Editing a nanobody against an OmpA-family protein

The surface this nanobody covers is a loop and the short helix that follows it, on an OmpA-family protein from Tepidiphilus. The loop runs through tyrosine, valine, alanine and proline before turning polar with asparagine, aspartate and threonine. Every structure and binding effect described here is computed, and none is measured.

The target, which may be one domain of the protein: MPIERREPIVVHFGFDKTVPVGDWKRALESVERKAAPSDRLLIESYTDDKGSARYNDRLARQRAEFVRSWLKARGVKNPMEVVVKGKCCYVAPNDTEAGRAANRRVEIRFIHDKEKYE

The starting nanobody, 118 residues long: QVQLQESGGGLVQAGGSLRLSCAASGTTSSIDWMGWYRQAPGKERELVAGIRSDGSTLYADSVKSRFTISRDNAKNTVYLQMNSLKPEDTAVYYCAAARKNFTRVNYWGQGTQVTVSS

Structure prediction before any mutation:
Amino acid sequence: MPIERREPIVVHFGFDKTVPVGDWKRALESVERKAAPSDRLLIESYTDDKGSARYNDRLARQRAEFVRSWLKARGVKNPMEVVVKGKCCYVAPNDTEAGRAANRRVEIRFIHDKEKYE
Amino acid sequence: QVQLQESGGGLVQAGGSLRLSCAASGTTSSIDWMGWYRQAPGKERELVAGIRSDGSTLYADSVKSRFTISRDNAKNTVYLQMNSLKPEDTAVYYCAAARKNFTRVNYWGQGTQVTVSS
Repeated sequence: MPIERREPIVVHFGFDKTVPVGDWKRALESVERKAAPSDRLLIESYTDDKGSARYNDRLARQRAEFVRSWLKARGVKNPMEVVVKGKCCYVAPNDTEAGRAANRRVEIRFIHDKEKYE
Repeated sequence: QVQLQESGGGLVQAGGSLRLSCAASGTTSSIDWMGWYRQAPGKERELVAGIRSDGSTLYADSVKSRFTISRDNAKNTVYLQMNSLKPEDTAVYYCAAARKNFTRVNYWGQGTQVTVSS
């Protein structure tokens, strides 16, 4: 049976914003519903390519902390690992607003630690 | 150093389907992202769909659930399956490729016309 990486649940952000846009509550409610069997959640946060790396690391951390706090307030008990990526690992080229908007994101993955060792 | 060749465009009735192909040739090992943009007359170019070298995908909201991007790594070819086409999808579709830094689209195809009649 082939092993696939699970697609993350993703929320997106406006330029220079720390609160998500779009249908983000539905996305995070999906995390809430699916979290229980996981050993922990991995929350990775990203920016587009505008601004300094230092500024964008702070911005990405604020984005991740919004998501973590919201999930905790909803009663999600899983350990939550935050990894601030900032200006990294883009999902689209940064030369259009649509690409930059796609890059301004937080990805949430469900981690099962035994699978890490296999 | 990379050439992109689109095919599969044409005229189709609303509700129909088309499959676009983009074959990449040349020094393709430098490419970490491929995707499709479209431009309707009098409008700005917009990102439609993209796929990273790790297989992860991205879609514009206007095409989610109707369009599917995929890649055949052995052939250096990406595909855009377009279902449930609407007149609003009428545009020239451009294949695009980007290098690892994702600063911009590095290579463009010449475009293929998609026309959806009502």

Numbering runs sequentially along each chain, with no antibody scheme. All edits are in the binder, and each mutant is compared with the template, meaning the best design so far.

Binder L58, in CDR2, rests against A102 in the target's helix. Is L58Y a good idea or a bad idea for binding?

Result: Neither, really. Predicted binding holds steady, and leucine stays. The tyrosine keeps A102 and also reaches the target's V91, while binder R52 gains a hydrogen bond to the backbone of target Y90. There seems to be room for a ring here, but little reward.

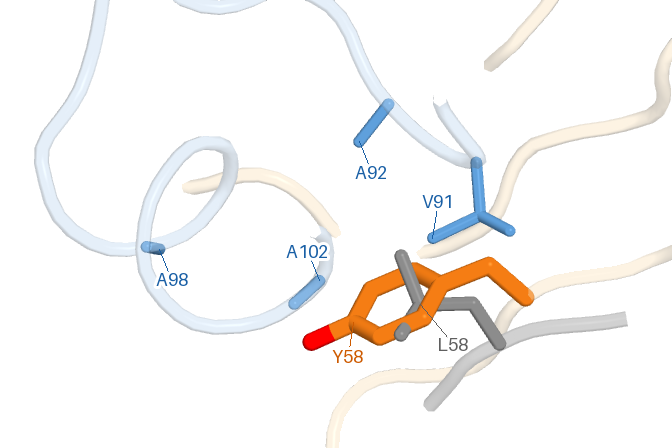
L58Y near target V91, A92, A98 and A102, with the old side chain gray, the new one orange and target residues blue. Each close-up shows one of several predicted models, with close polar atoms joined by dashes; a bond that most other predictions lack is treated as absent in the text.

Binder W33, in CDR1, hydrogen-bonds to the backbone of the target's V91 and lies against its A92 and P93. What does W33I do to the strength of the complex?

Result: It is predicted to weaken it greatly, leaving no reliable binding pose. Isoleucine is hydrophobic but has neither the broad ring nor its NH donor, and either loss could matter.

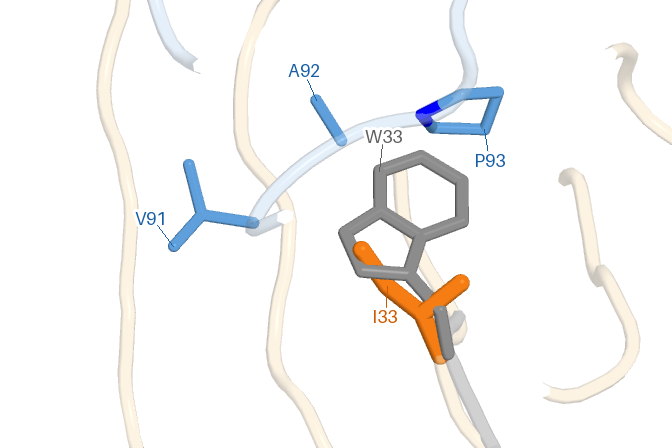
W33I laid onto the template's pose, with target V91, A92 and P93.

If I introduce L58Q, replacing the leucine that meets the target's A102, does binding go down?

Result: Yes, predicted binding drops sharply, and the nanobody cannot be placed with confidence. Since tyrosine is tolerated, the likely problem is a polar amide facing a nonpolar patch.

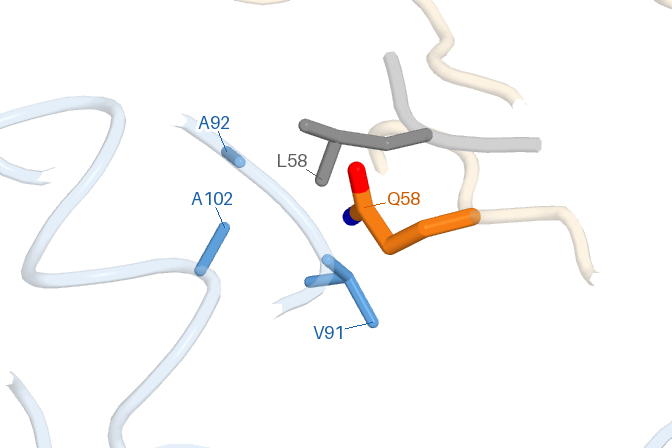
L58Q with target V91, A92 and A102.

Binder T103, in CDR3, only grazes the target's N94 and D95. Would you expect T103L to destabilise the complex?

Result: No, predicted stability stays about the same, and the template is unchanged. Leucine brushes the same residues and the target's D49, apparently finding little to grip among these polar neighbours.

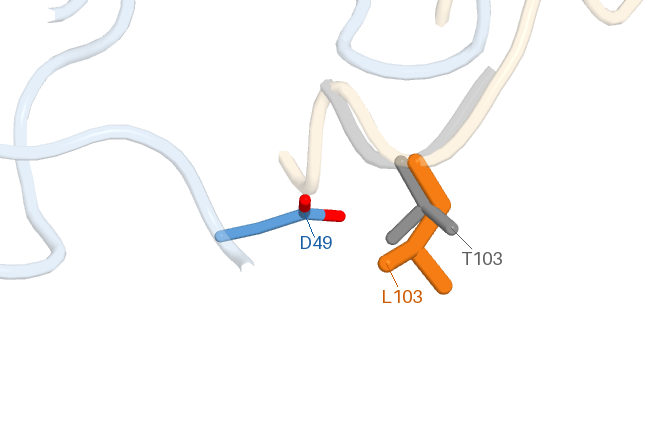
T103L beside target D49.

Binder W33 holds the target's V91 to P93, binder R52 in CDR2 skims target C89 to V91, and binder T103 grazes target N94 and D95. Is W33M+R52V+T103Y a good idea or a bad one?

Result: A bad idea by prediction, with far weaker binding and no dependable pose. Losing the tryptophan is a plausible cause, given W33I, but the three edits cannot be separated.

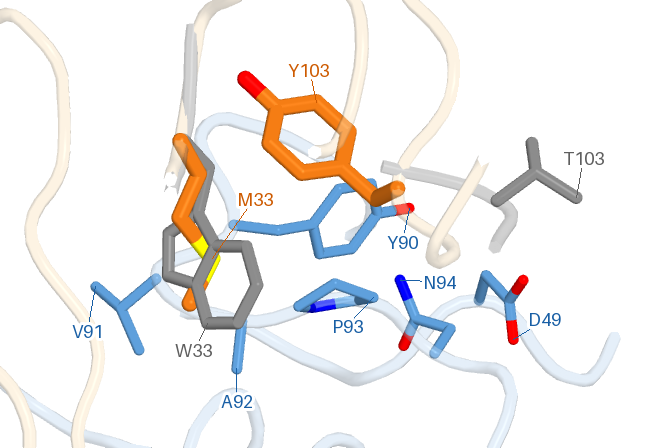
T103Y and W33M laid onto the template's pose, with target D49 and Y90 to N94.

Binder F102, in CDR3, spreads over the target's Y90 to P93, and its backbone hydrogen-bonds to target N94. Binder L58 meets the target's helix, and T103 lightly touches its loop. What does L58Y+F102I+T103I do to the complex?

Result: Nothing notable to its predicted strength, so the template stands. I102 loses the target's V91 but keeps the other contacts, while Y58 picks V91 up. I103 makes backbone hydrogen bonds with target N94 and D95, and binder R52 engages target C89. In this combination at least, position 102 can do without an aromatic ring.

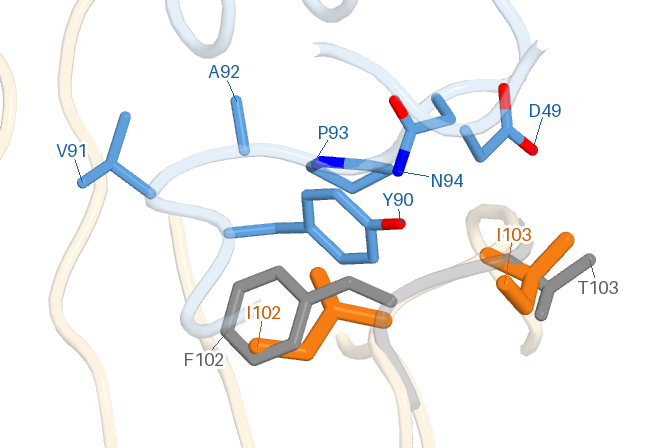
F102I and T103I with target D49 and Y90 to N94.

Binder R52 has only faint contact with the target's C89, Y90 and V91. If I introduce R52G, does binding go down?

Result: Yes, predicted binding drops, and the pose becomes uncertain. Such light contacts do not explain the loss. Glycine may loosen CDR2, or remove the occasional hydrogen bonds that the arginine makes in other mutants.

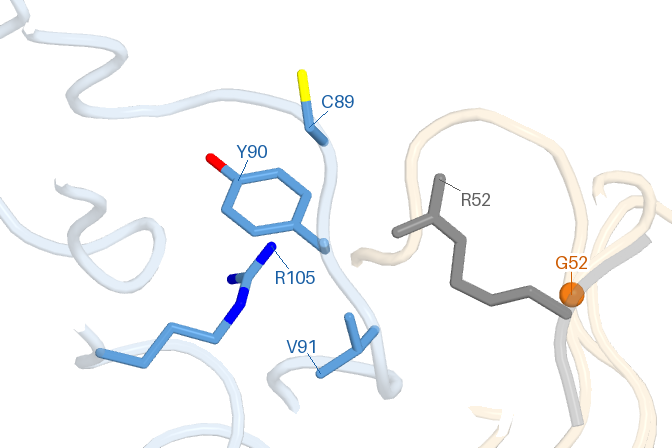
R52G with target C89, Y90, V91 and R105.

Would you expect T103S, which takes a methyl group off the binder threonine grazing target N94 and D95, to destabilise the complex?

Result: No, the complex is predicted to be stabilised, and this mutant becomes the template. Serine hydrogen-bonds to the target's D49 and takes over from binder F102 in making backbone bonds to target N94. Binder Y37 now touches target T96, and binder V105 leans on target D95. The smaller side chain may let CDR3 settle more snugly.

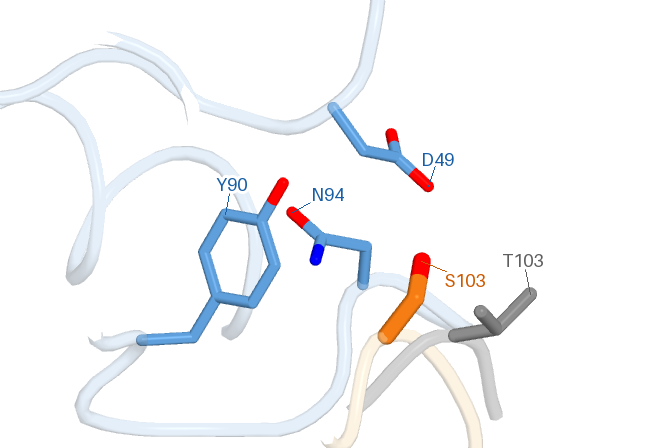
T103S with target D49, Y90 and N94.

Binder T57 has no lasting contact, L58 meets the target's A102, and binder R104 in CDR3 now lies along target D95 and forms a salt bridge with it. Good idea or bad idea: T57I+L58I+R104F?

Result: A bad idea, as predicted affinity falls. I57 stays clear of the target, I58 adds target A92, and binder R52 bonds to the backbone of target C89. F104 still touches D95 but cannot pair with its charge. That may be the cost, though the CDR2 edits could share the blame.

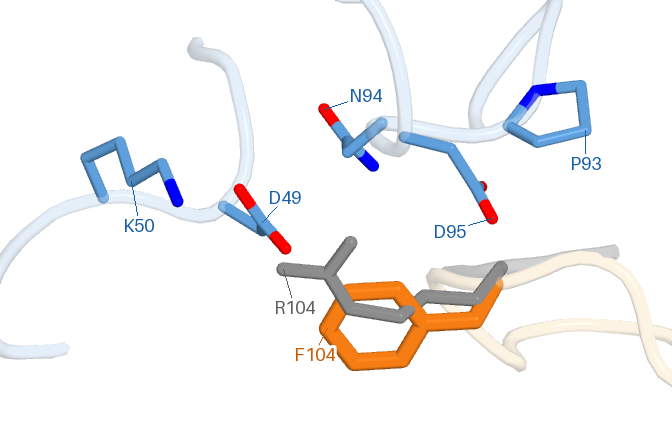
R104F with target D49, K50, P93, N94 and D95.

Binder V105, in CDR3, sits against the target's P93 and D95, and its backbone hydrogen-bonds to D95. What does V105S do to the strength of the complex?

Result: It weakens it severely in the prediction, with no trustworthy pose. Serine could make the same backbone bond, so the missing piece is probably valine's nonpolar fit against the proline.

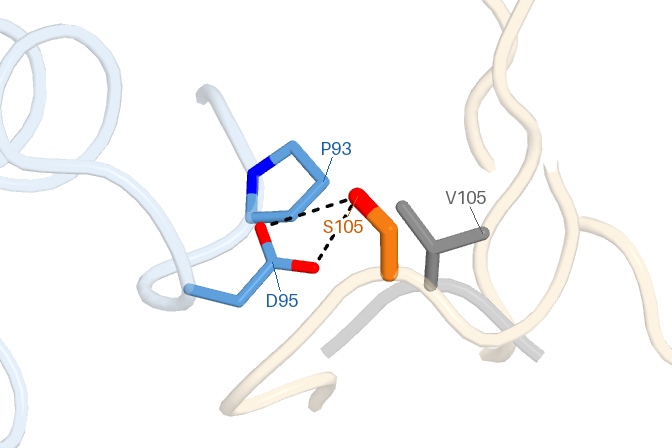
V105S with target P93 and D95.

Binder F102 still covers the target's Y90 to P93. If I introduce F102W, does binding go down?

Result: Yes, predicted binding falls steeply, and no convincing pose emerges. The larger double ring probably fits poorly against this stretch of loop.

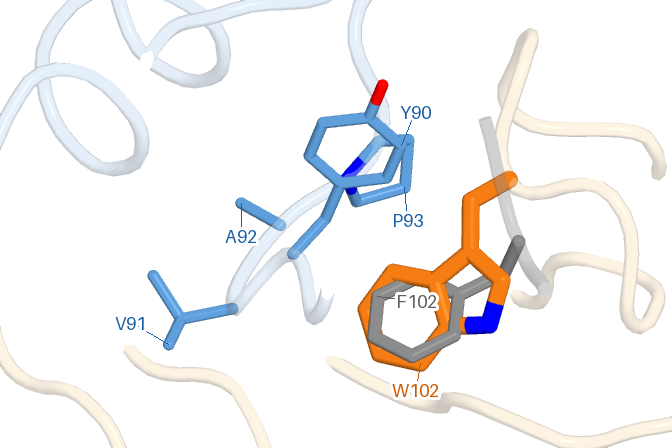
F102W with target Y90 to P93.

Would you expect V105W, enlarging the binder valine that touches target P93 and D95, to destabilise the complex?

Result: Yes, it is predicted to be strongly destabilised, and the pose is unresolved. Together with V105S, this suggests that the position needs a side chain both nonpolar and compact.

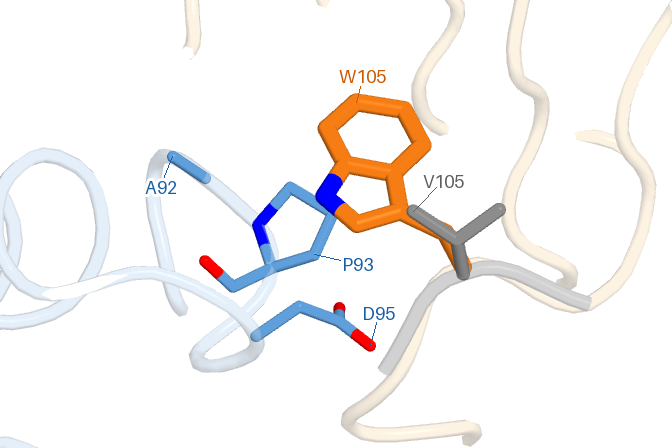
V105W laid onto the template's pose, with target A92, P93 and D95.

Binder W33 bonds to the backbone of target V91 and covers A92 and P93. Is W33N a good idea or a bad idea?

Result: A bad idea, with predicted affinity far lower and no settled pose. Asparagine can donate a hydrogen bond, but it is probably too short and polar to stand in for the ring.

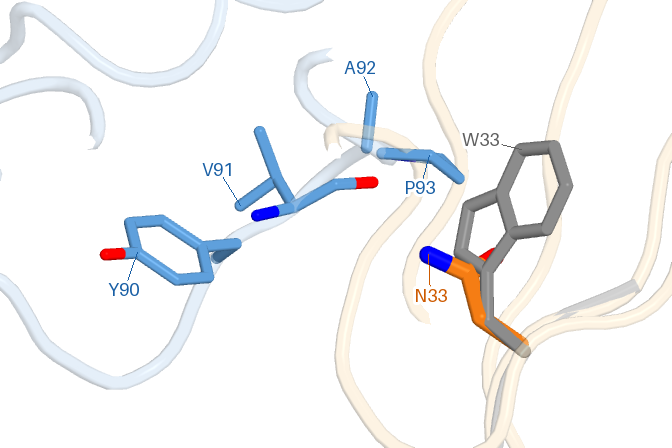
W33N laid onto the template's pose, with target Y90 to P93.

What does W33D, at that same contact with target V91 to P93, do to the strength of the complex?

Result: Predicted binding is much weaker, again without a credible pose. Aspartate brings a charge to a nonpolar surface and has no donor for a backbone carbonyl. Every replacement tried here lacks tryptophan's broad, flat face, which is likely the common problem.

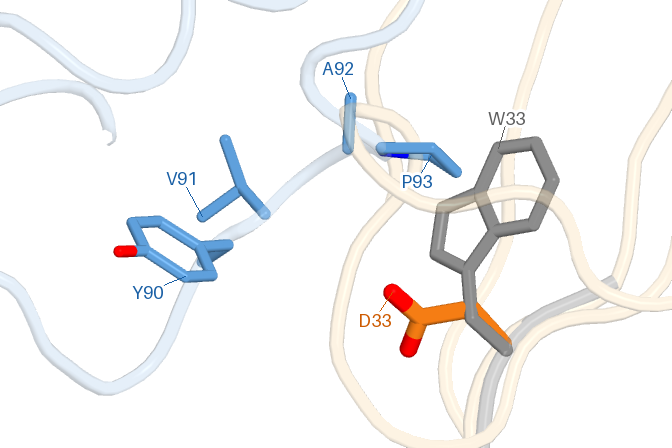
W33D laid onto the template's pose, with target Y90 to P93.

In the binder, F102 covers target Y90 to P93, S103 bonds to target D49 and N94, and R104 pairs with target D95. If I introduce F102W+S103Q+R104K, does binding go down?

Result: Yes, predicted binding drops a long way. W102 bonds to N94 through its backbone but loses P93. Q103 rests against D49 without the hydrogen bond and makes backbone bonds to N94 and D95, while K104 touches D95 without a salt bridge. F102W alone is similarly costly, so this says little about the other two edits.

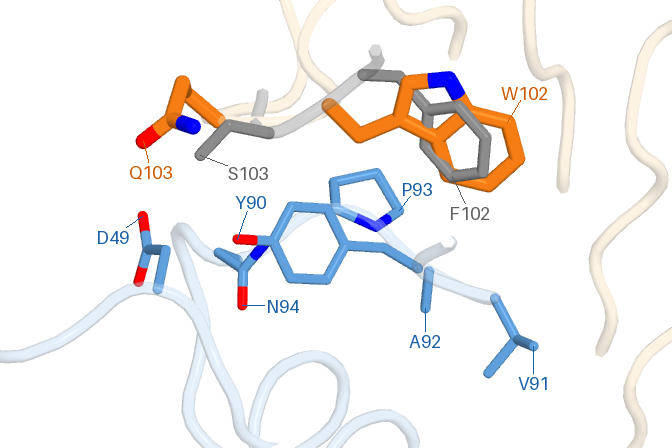
F102W and S103Q with target D49 and Y90 to N94.

Would you expect F102V, shrinking the binder side chain that spans target Y90 to P93, to destabilise the complex?

Result: No, the prediction is a more stable complex, and F102V joins T103S in the template. Valine gives up the target's V91 but keeps Y90, A92 and P93. Binder R104 gains a salt bridge to target D49, although it also approaches the like charge of target R100. A compact hydrophobic group seems to preserve the useful contacts while letting CDR3 adjust.

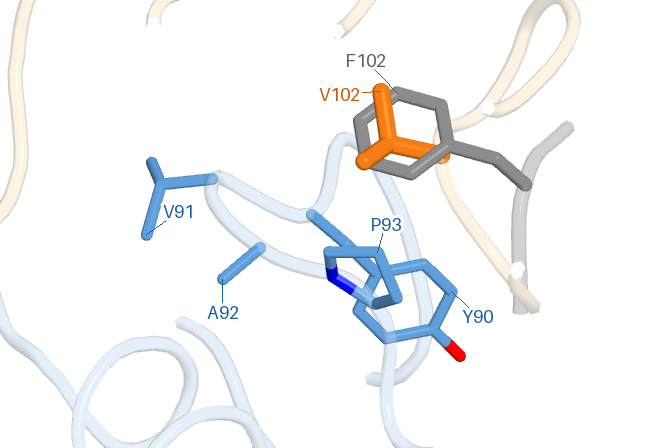
F102V with target Y90 to P93.

Binder S53 in CDR2 and R99 in CDR3 have no persistent target contact. In this template, binder S103 touches target Y90 and makes backbone bonds to target N94. Is S53T+R99L+S103V a good idea or a bad one?

Result: A good idea, as predicted affinity rises, and all three edits enter the template. T53 and L99 remain off the interface, and V103 keeps serine's contacts. Binder R104 loses its D49 salt bridge and its close fit against target D95, but also moves away from the positive charge of target K50. These contacts do not clearly explain the gain, and no single edit can be credited.

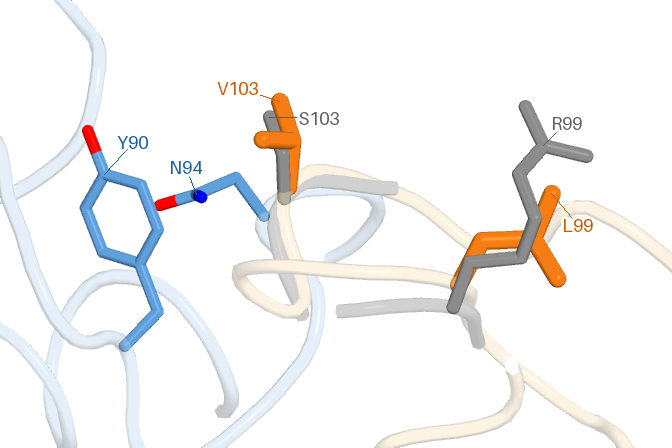
S103V and R99L with target Y90 and N94.

Binder V102 nestles against the target's Y90, A92 and P93. What does V102S do to the strength of the complex?

Result: It weakens it in the prediction, so valine stays. Serine only skims Y90, and binder W33 loses its hydrogen bond to target V91. Binder V103 gains contact with target D49 and N94, and R104 regains its D49 salt bridge, but these evidently do not replace the lost nonpolar contact.

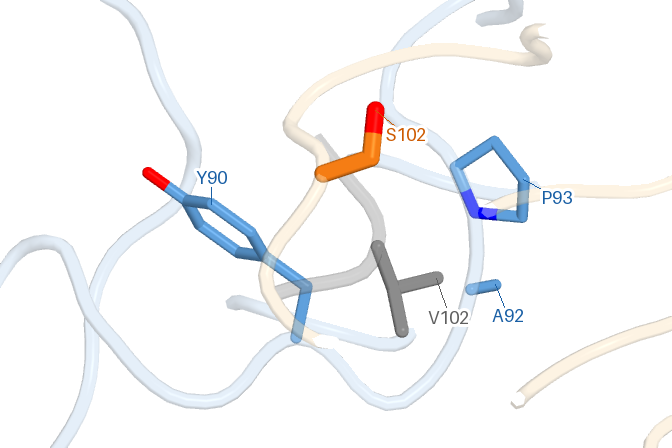
V102S with target Y90, A92 and P93.

The best design overall carries S53T+R99L+F102V+T103V relative to the start. Its predicted binding is far better than the starting nanobody's, and its modelled interface is moderately confident.

Its sequence: QVQLQESGGGLVQAGGSLRLSCAASGTTSSIDWMGWYRQAPGKERELVAGIRTDGSTLYADSVKSRFTISRDNAKNTVYLQMNSLKPEDTAVYYCAAALKNVVRVNYWGQGTQVTVSS

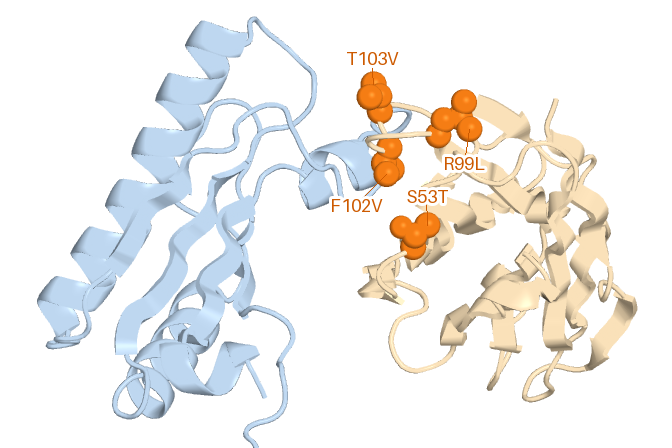
The whole final complex, with the target pale blue, the binder pale orange and the side chains that differ from the start as orange spheres.

For this target, the predictions favor well-fitted nonpolar contact around its Y90 to P93, backed by hydrogen bonds from the binder's backbone to its N94 and D95. Binder W33 is central, covering target A92 and P93 and bonding to the backbone of V91, and no replacement tried is tolerated. Binder positions 102 and 105 both meet target P93 and do best with valine. At either one, avoid serine and tryptophan.

Binder position 58 wants a hydrophobic face toward target V91, A92 and A102, so leucine or tyrosine serves, while glutamine should be avoided. Binder position 103 works largely through its backbone, with serine favored over threonine and valine doing well alongside T53 and L99. The binder's framework adds Y37 against target T96 and L47 against target A98. Keep binder R52 rather than glycine, even though it ends up near the target's R105. Keeping binder R104 is also prudent, although it was only changed alongside other edits and its salt bridges come and go without tracking predicted binding.